# A nanobody against a thioesterase domain-containing protein

A tyrosine projecting from a helix marks the site that this nanobody occupies on its target, a thioesterase domain-containing protein from Alphaproteobacteria. In the starting design, the binder's CDR3 loop meets this tyrosine, while CDR1 and CDR2 lie against a loop near the target's N terminus. All structures and effects on binding described here are computed, not measured.

Target sequence: MSSSDVPEGFVAQNLIDPFEKLVGPIFERDEDGQRVTAFRVDERHLGADGTHIHEGQMMAFADASLGCTAYWDNDHTPCVTLSVQASFLAFPKLGDLVECRARFTRKTRSVLFVEAHFTVAGEPVMTASSLWKVLGAK

Starting nanobody: EVQLVESGGGLVQAGGSLRLFCAASGFTISDYAIAWLRQAPGKRREWVALIHTDGDTEYADSVKDRFTISRDNAKNTVSLQMNSLKPEDTAIYFCARRARFTYALWGQGTQVTVSS

Backbone model:
């Protein structure tokens, strides 16, 4: 699937570094004021059985996606990951569009709490929770 | 070793121009998004400009249409052309690799002083 096959209603995020070239692109759209991030499962993302996603790709996507909420929805304030924990409910397959919807559960001056749900075609595949360190906080 | 080094700073009169350079060693600069930031005395570092791996650029509102970021892959450098300089552009200018939600790998900075 080429970059010209951006899912309807989405735009592709810019790639920042060589890691993002390996695991991306990440797509995003607005859903009633909420950011939805997504990626399309392709052959690069598959685990050993050649059919289902590698769990590491889901974790990479979770870090990038929950981080969008931590950064963009906190006045573009620099931050870094302290932790990401996930519960896998199902395993996406080649061709699936994995969507993430994240929200703050708490914001403090120095630590941000973000949780998210991940779906394929509306069906749950993963949940995650995360902590983010705000850089430069006093 | 992996490093960024800024150069090209100096004293310039208001309305003048200056070009800064950011040289990468130990890595290919075009593999990373690269930013310029600046820090005026007593202030926090603020973002100025960004060039993405695909060459797309972004600018802070305060410098838009006056500053141009560009990349020279053959020299492994990113540059910042600064035109129509104002005294409020006086700062130490840093280049850095952009991480997704922060900045990493900083140069040591180059001073720009704009006199009125």
């Amino acid at each position: 699937m080429s970059s010209s096959d951006v899912p309807e209603g989405f735009v592709a995020q810019n790639l920042i570094d060589p890691f993002e070239k390996l695991v991306g692109p990440i797509f995003e759209r607005d859903e009633d004021g909420q950011r939805v991030t997504a990626f399309r499962v392709d052959e690069r993302h598959l685990g050993a059985d050649g059919t289902h996603i590698h769990e590491g790709q889901m974790m990479a996507f979770a870090d990038a996606s929950l981080g969008c909420t931590a950064y963009w929805d906190n006045d573009h304030t620099p931050c870094v990951t302290l932790s990401v924990q996930a519960s896998f409910l199902a395993f996406p397959k080649l061709g699936d569009l994995v969507e993430c919807r994240a929200r703050f559960t708490r914001k403090t001056r120095s630590v941000l709490f973000v949780e998210a749900h991940f779906t394929v075609a509306g069906e749950p595949v993963m949940t995650a929770s995360s902590l983010w360190k705000v850089l430069g906080a006093k | 070793e992996v490093q960024l080094v800024e150069s090209g700073g100096g004293l310039v009169q208001a309305g003048g121009s200056l070009r800064l350079f950011c040289a990468a060693s130990g890595f290919t600069i075009s593999d990373y998004a690269i930013a310029w930031l600046r820090q005026a005395p007593g202030k926090r570092r603020e973002w100025v400009a960004l060039i993405h791996t695909d060459g797309d650029t972004e600018y802070a509102d305060s410098v838009k249409d006056r500053f141009t970021i560009s990349r020279d892959n053959a020299k492994n450098t990113v540059s910042l052309q600064m035109n129509s300089l104002k005294p409020e552009d006086t700062a130490i200018y840093f280049c850095a690799r952009r991480a997704r939600f922060t900045y990493a790998l900083w140069g040591q900075g180059t001073q720009v002083t704009v006199s009125s």

Residues are numbered sequentially along each chain, without an antibody scheme. Each step makes one substitution in the parent, the best binder so far, and is compared with it.

## The CDR3 and CDR2 contacts

Step 1 puts proline in place of Arg100, a CDR3 residue that hydrogen-bonds to target Gln13, forms a salt bridge with Glu20 and touches Ala64. The result is a large predicted loss. The variant cannot be placed reliably, perhaps because proline both removes the charge and constrains the loop's backbone.

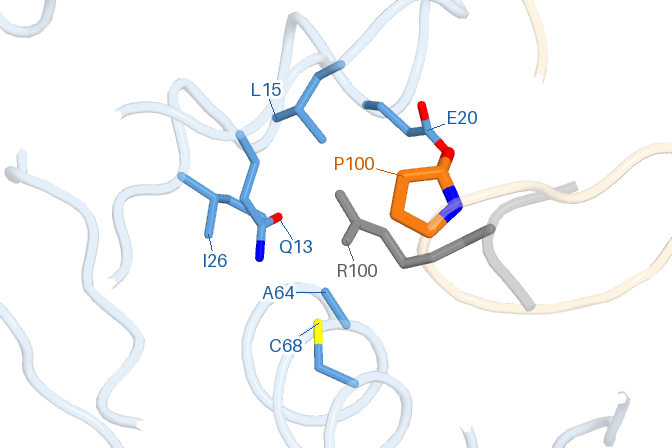
Proline (orange) in place of binder Arg100 (gray), with target residues in blue, including Gln13, Glu20 and Ala64. The close-ups each come from a single predicted structure, whose polar contacts are dashed; the text counts only contacts that most of the models share.

In step 2, histidine takes the place of CDR2's Thr53, which hydrogen-bonds to the backbone of target Leu15 and rests against Ile16. This is expected to hurt. No dependable pose emerges; the larger ring may not fit where a small hydroxyl reaches the target's backbone.

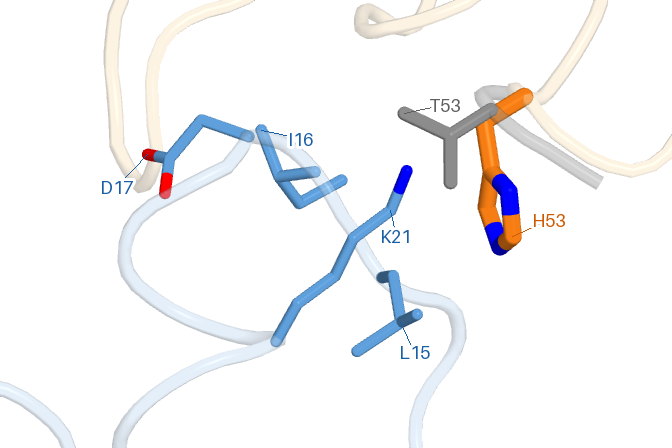
Histidine in place of binder Thr53, near target Leu15, Ile16 and Asp17.

Step 3 tries methionine in place of Phe101. This CDR3 ring sits among target Ala64, Gly67, Cys68, Tyr71 and Trp132, and its main chain hydrogen-bonds to that of Cys79. The substitution is predicted to be strongly deleterious. The binding mode becomes uncertain, suggesting that a flexible chain is a poor replacement for a broad, flat ring.

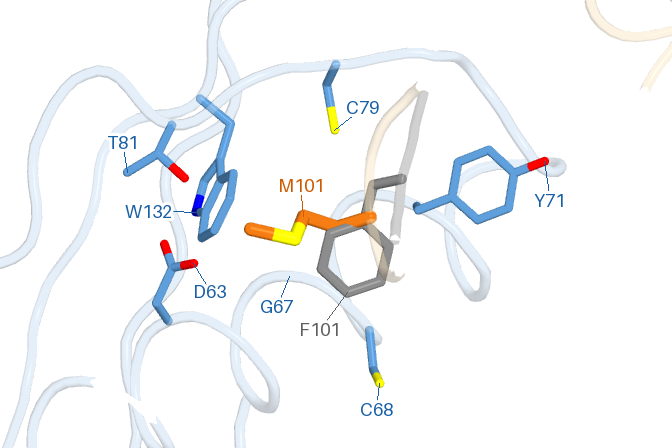
Methionine in place of binder Phe101, among target Gly67, Cys68, Tyr71 and Trp132.

Step 4 introduces tyrosine in place of Arg98, also in CDR3, which touches target Ile16 and hydrogen-bonds to Tyr71. A large predicted loss follows. With no trustworthy complex to inspect, one can only suppose that a rigid ring cannot follow arginine's path.

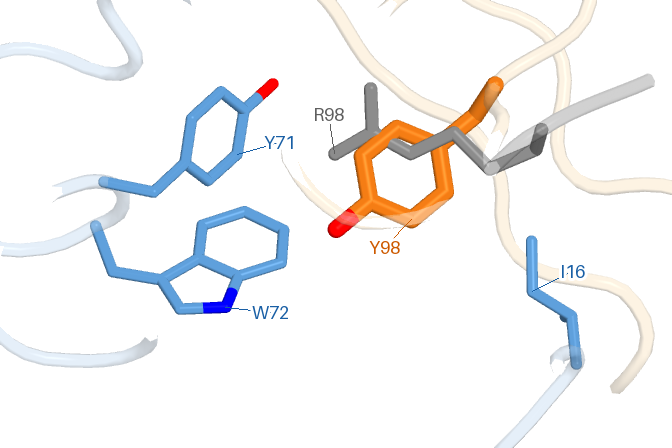
Tyrosine in place of binder Arg98, beside target Ile16, Tyr71 and Trp72.

## The base of CDR2

Step 5 puts serine in place of Leu50, which has no consistent contact with the target. The change is expected to help, and this variant becomes the parent. Ser50 makes no lasting contact either, but the nanobody shifts. Its framework Trp47 now meets target His76, and its Asp54 touches and hydrogen-bonds to target Asn14, while its Asp31 and Tyr32 leave the target's Asp17–Pro18 segment. The smaller side chain may act indirectly, letting its neighbours settle differently.

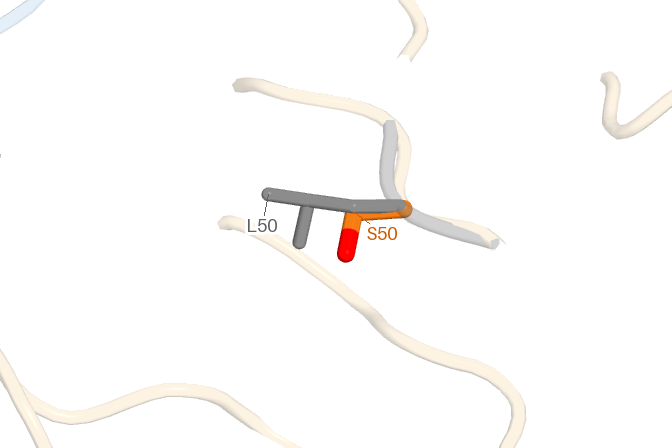
Serine in place of binder Leu50, with the old binder laid onto the new pose.

## CDR3 along the helix and adjoining loops

Step 6 places histidine at the position of Phe101, whose ring now lies against target Gly67, Cys68, Tyr71 and Trp72. This is expected to hurt considerably. His101 keeps the backbone bond to target Cys79 and gains a hydrogen bond to Asp63, but it trades Trp72 for Trp132. Binder Arg100 also loses the salt bridge to target Asp63 that it makes in the shifted pose. A polar ring seems ill suited to this largely nonpolar hollow, even with an added hydrogen bond.

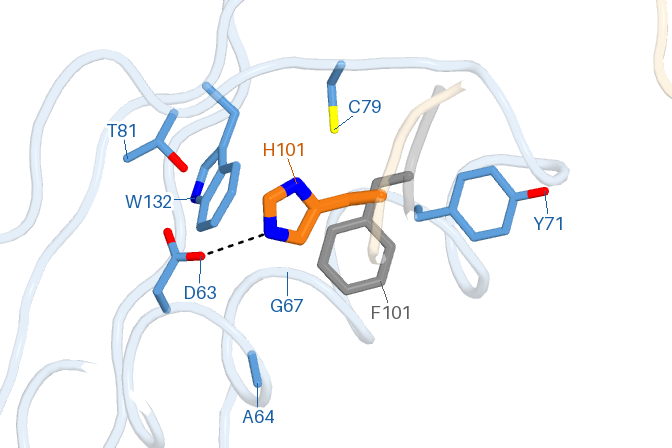
Histidine in place of binder Phe101, with target Asp63, Gly67, Tyr71 and Trp132.

Leucine stands in place of Arg98 in step 7. In this parent, the arginine lies across target Ile16, Tyr71 and Trp72. The substitution is predicted to be deleterious. Leu98 touches only target Ile16, and binder Glu58 and Phe101 both let go of target Trp72. Leucine is probably too short to reach the aromatic pair.

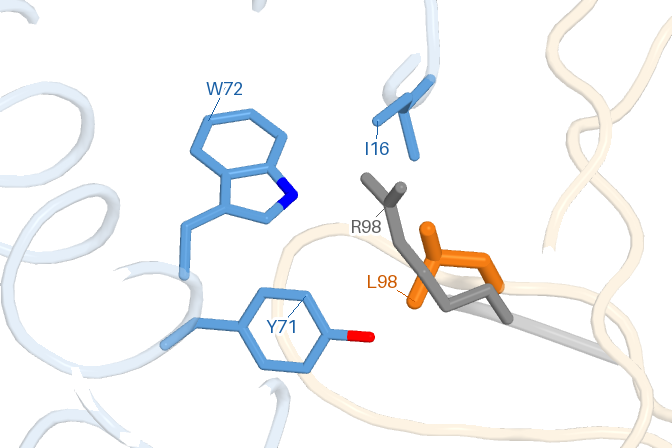
Leucine in place of binder Arg98, near target Ile16, Tyr71 and Trp72.

Step 8 tests tryptophan in place of Arg98, against the same target partners. Here the predicted loss is large. Trp98 retains those partners and hydrogen-bonds to target Tyr71, so its own contacts do not explain the result. Its bulk may disturb the rest of CDR3, since binder Arg100 loses its salt bridge to target Asp63 and binder Thr102 leaves target Leu135.

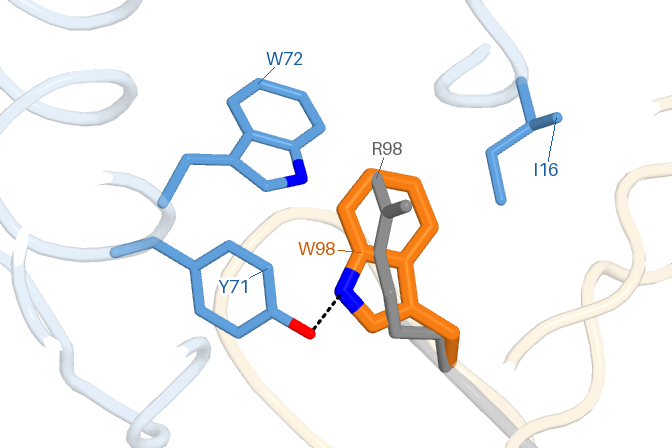
Tryptophan in place of binder Arg98, with target Ile16, Tyr71 and Trp72.

Step 9 puts isoleucine in place of Tyr103, which lies against target Tyr71 and Pro78 and hydrogen-bonds to Tyr71 and the backbone of His76. The change is predicted to be strongly deleterious. Ile103 keeps only target Pro78, and binder Arg98 comes away from target Ile16 and Trp72. The position appears to need the reach of the ring, its hydroxyl, or both.

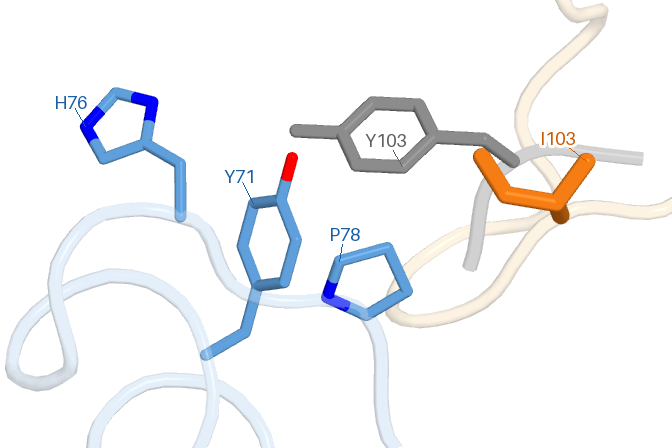
Isoleucine in place of binder Tyr103, beside target Tyr71, His76 and Pro78.

In step 10, phenylalanine takes the place of Thr102, which touches target Leu135. A loss is predicted. The ring adds contact with target Val80, but neighbouring binder Tyr103 loses its hydrogen bond to the backbone of target His76. The extra packing may come at the cost of that neighbour's alignment.

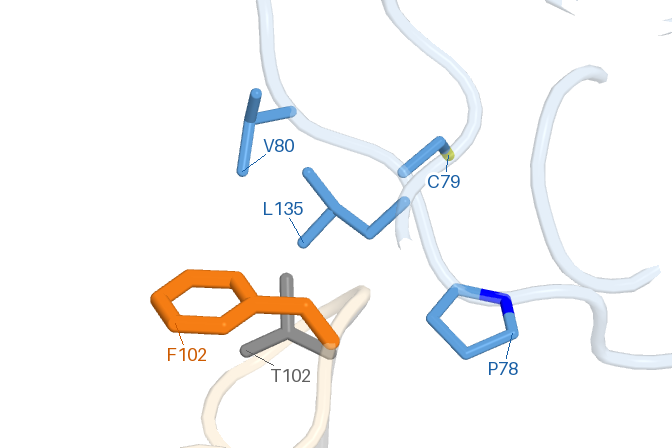
Phenylalanine in place of binder Thr102, near target Pro78, Val80 and Leu135.

## Around the target's N-terminal loop

Step 11 introduces proline in place of Ala33, a CDR1 residue without a stable target contact since the pose shifted. The outcome is a predicted gain, and Pro33 joins Ser50 in the parent. The proline ring rests on target Ile16, which binder Arg98 no longer touches. It plausibly offers a better nonpolar surface and may also stiffen CDR1.

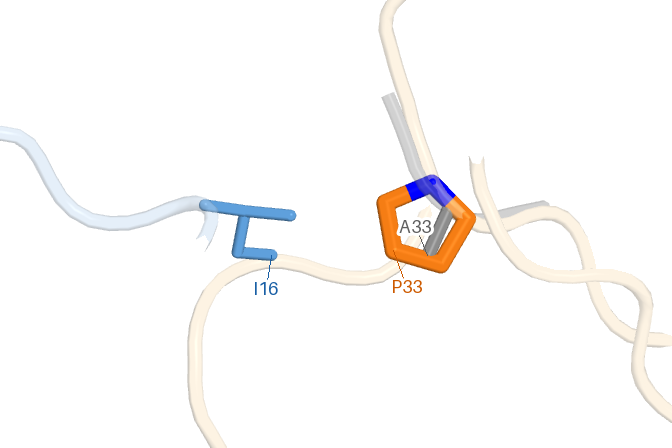
Proline in place of binder Ala33, next to target Ile16.

Step 12 tries glycine in place of Arg100, which forms salt bridges with target Glu20 and Asp63. This is expected to hurt. Gly100 makes no persistent contact, and binder Asp54 no longer packs against target Asn14. As with proline here, the likely cost is leaving the target's acidic groups without a positive partner.

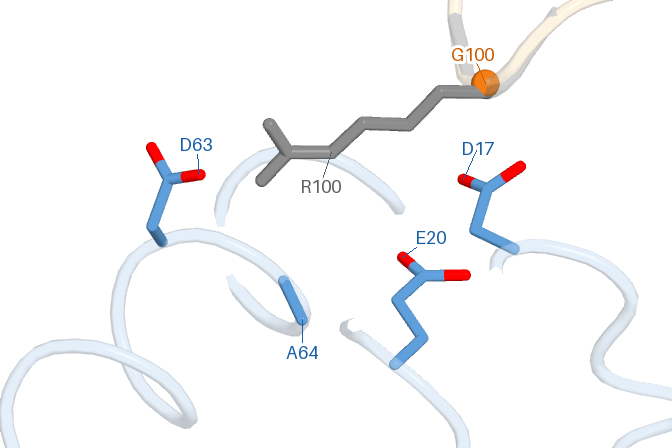
Glycine in place of binder Arg100, near target Asp17, Glu20 and Asp63.

Step 13 puts serine in place of Asp56, a CDR2 residue with no regular partner on the target. The substitution is predicted to be neutral, and the parent is kept. Ser56 finds no partner either, so the charge here probably matters little.

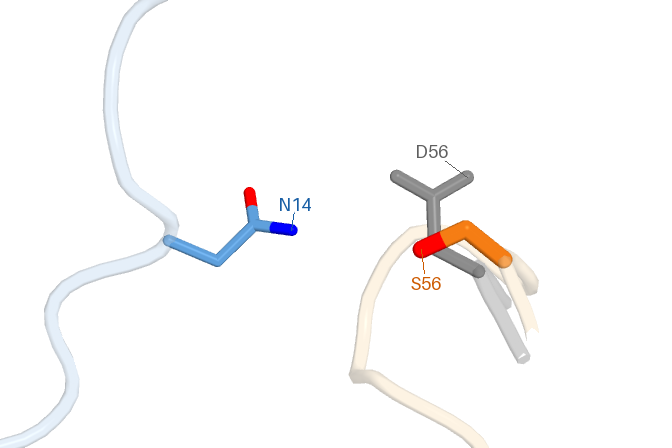
Serine in place of binder Asp56, with target Asn14.

## CDR3 and the edge of CDR1

Aspartate takes the place of Tyr103 in step 14, removing the side chain that engages target Tyr71, His76 and Pro78. The predicted loss is large. The nanobody has no well-defined placement; like isoleucine, aspartate presumably cannot span the distance that tyrosine covers, and it adds a charge.

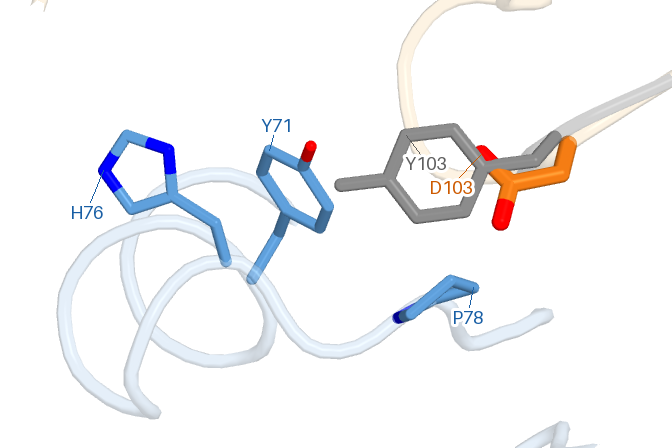
Aspartate in place of binder Tyr103, near target Tyr71, His76 and Pro78.

Step 15 tests serine in place of Asp31, which touches target Pro18 in the starting pose but has no steady partner in the parent. Predicted binding is essentially unchanged, and the substitution is not carried forward. Ser31 also stays free. Binder Asp54 loses its packing against target Asn14, and binder Glu58 its hydrogen bond to target Trp72, which suggests that neither contact is decisive.

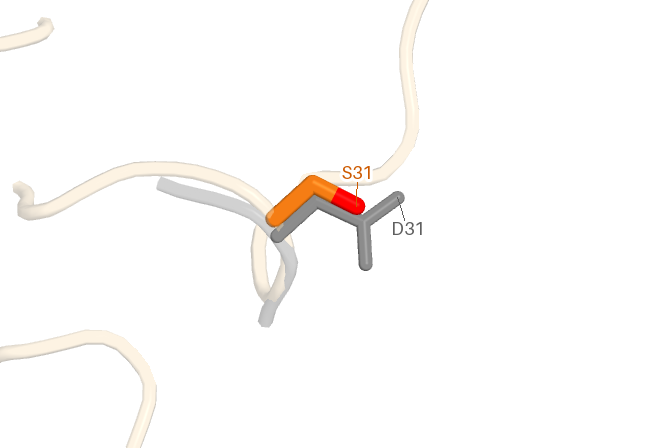
Serine in place of binder Asp31, with no target residue close enough to draw.

Step 16 puts leucine in place of Phe101, the ring seated against target Gly67, Cys68, Tyr71 and Trp72. This is expected to hurt severely. The complex cannot be modelled with confidence. Taken with methionine and histidine, the result implies that neither hydrophobicity nor a ring is enough alone.

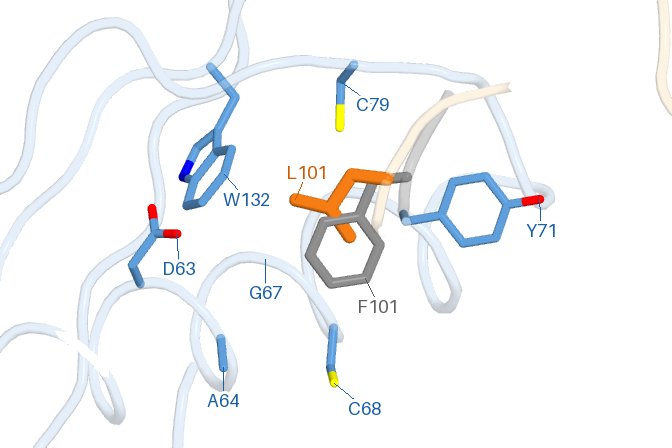
Leucine in place of binder Phe101, among target Gly67, Cys68, Tyr71 and Trp132.

Step 17 introduces aspartate in place of Ala104, a CDR3 residue that does not consistently touch the target. The substitution is predicted to be beneficial and is retained. Asp104 makes no stable contact either, so the contacts leave the gain unexplained.

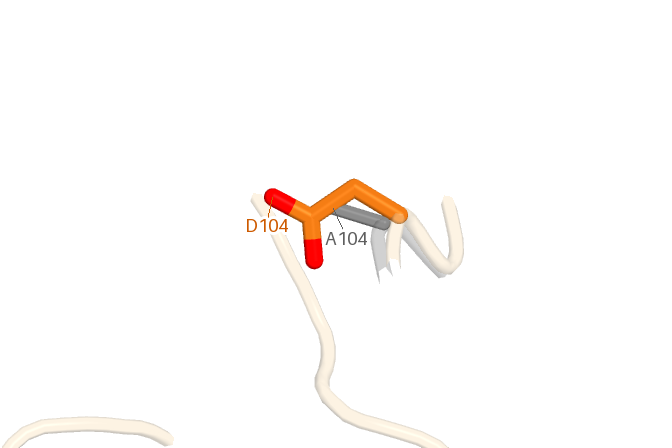
Aspartate in place of binder Ala104, with no target residue near enough to show.

## The interface as a whole

The best design carries proline in place of Ala33, serine in place of Leu50 and aspartate in place of Ala104. Together they give a large predicted gain over the start, with a confidently modelled interface.

Final nanobody: EVQLVESGGGLVQAGGSLRLFCAASGFTISDYPIAWLRQAPGKRREWVASIHTDGDTEYADSVKDRFTISRDNAKNTVSLQMNSLKPEDTAIYFCARRARFTYDLWGQGTQVTVSS

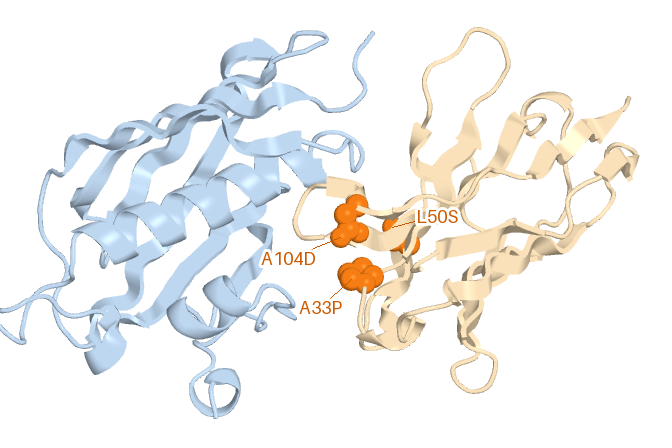
The final complex, with the target pale blue, the binder pale orange and the side chains of Pro33, Ser50 and Asp104 as orange spheres.

The predictions favor a binder whose CDR3 carries the interface around target Tyr71. Binder position 101 prefers phenylalanine, a large nonpolar ring over target Gly67 and Cys68, with its backbone bonded to target Cys79. Position 103 prefers tyrosine, which both packs and hydrogen-bonds among target Tyr71, His76 and Pro78. Arginine suits position 98, where its long chain lies against target Tyr71 and Trp72, and position 100, where its charge meets target Glu20 and Asp63.

Around this core, the predictions favor compact binder residues: proline at 33 against target Ile16, and threonine over the rings tried at 53 and 102. Polar CDR2 side chains supply hydrogen bonds to target Asn14. Serine at 50 and aspartate at 104 are expected to help without steady contacts of their own, so positions beside the interface deserve attention. The changes to avoid are rings or a shorter chain at 98, removal of the arginine at 100, aliphatic or polar replacements at 101, and short side chains at 103.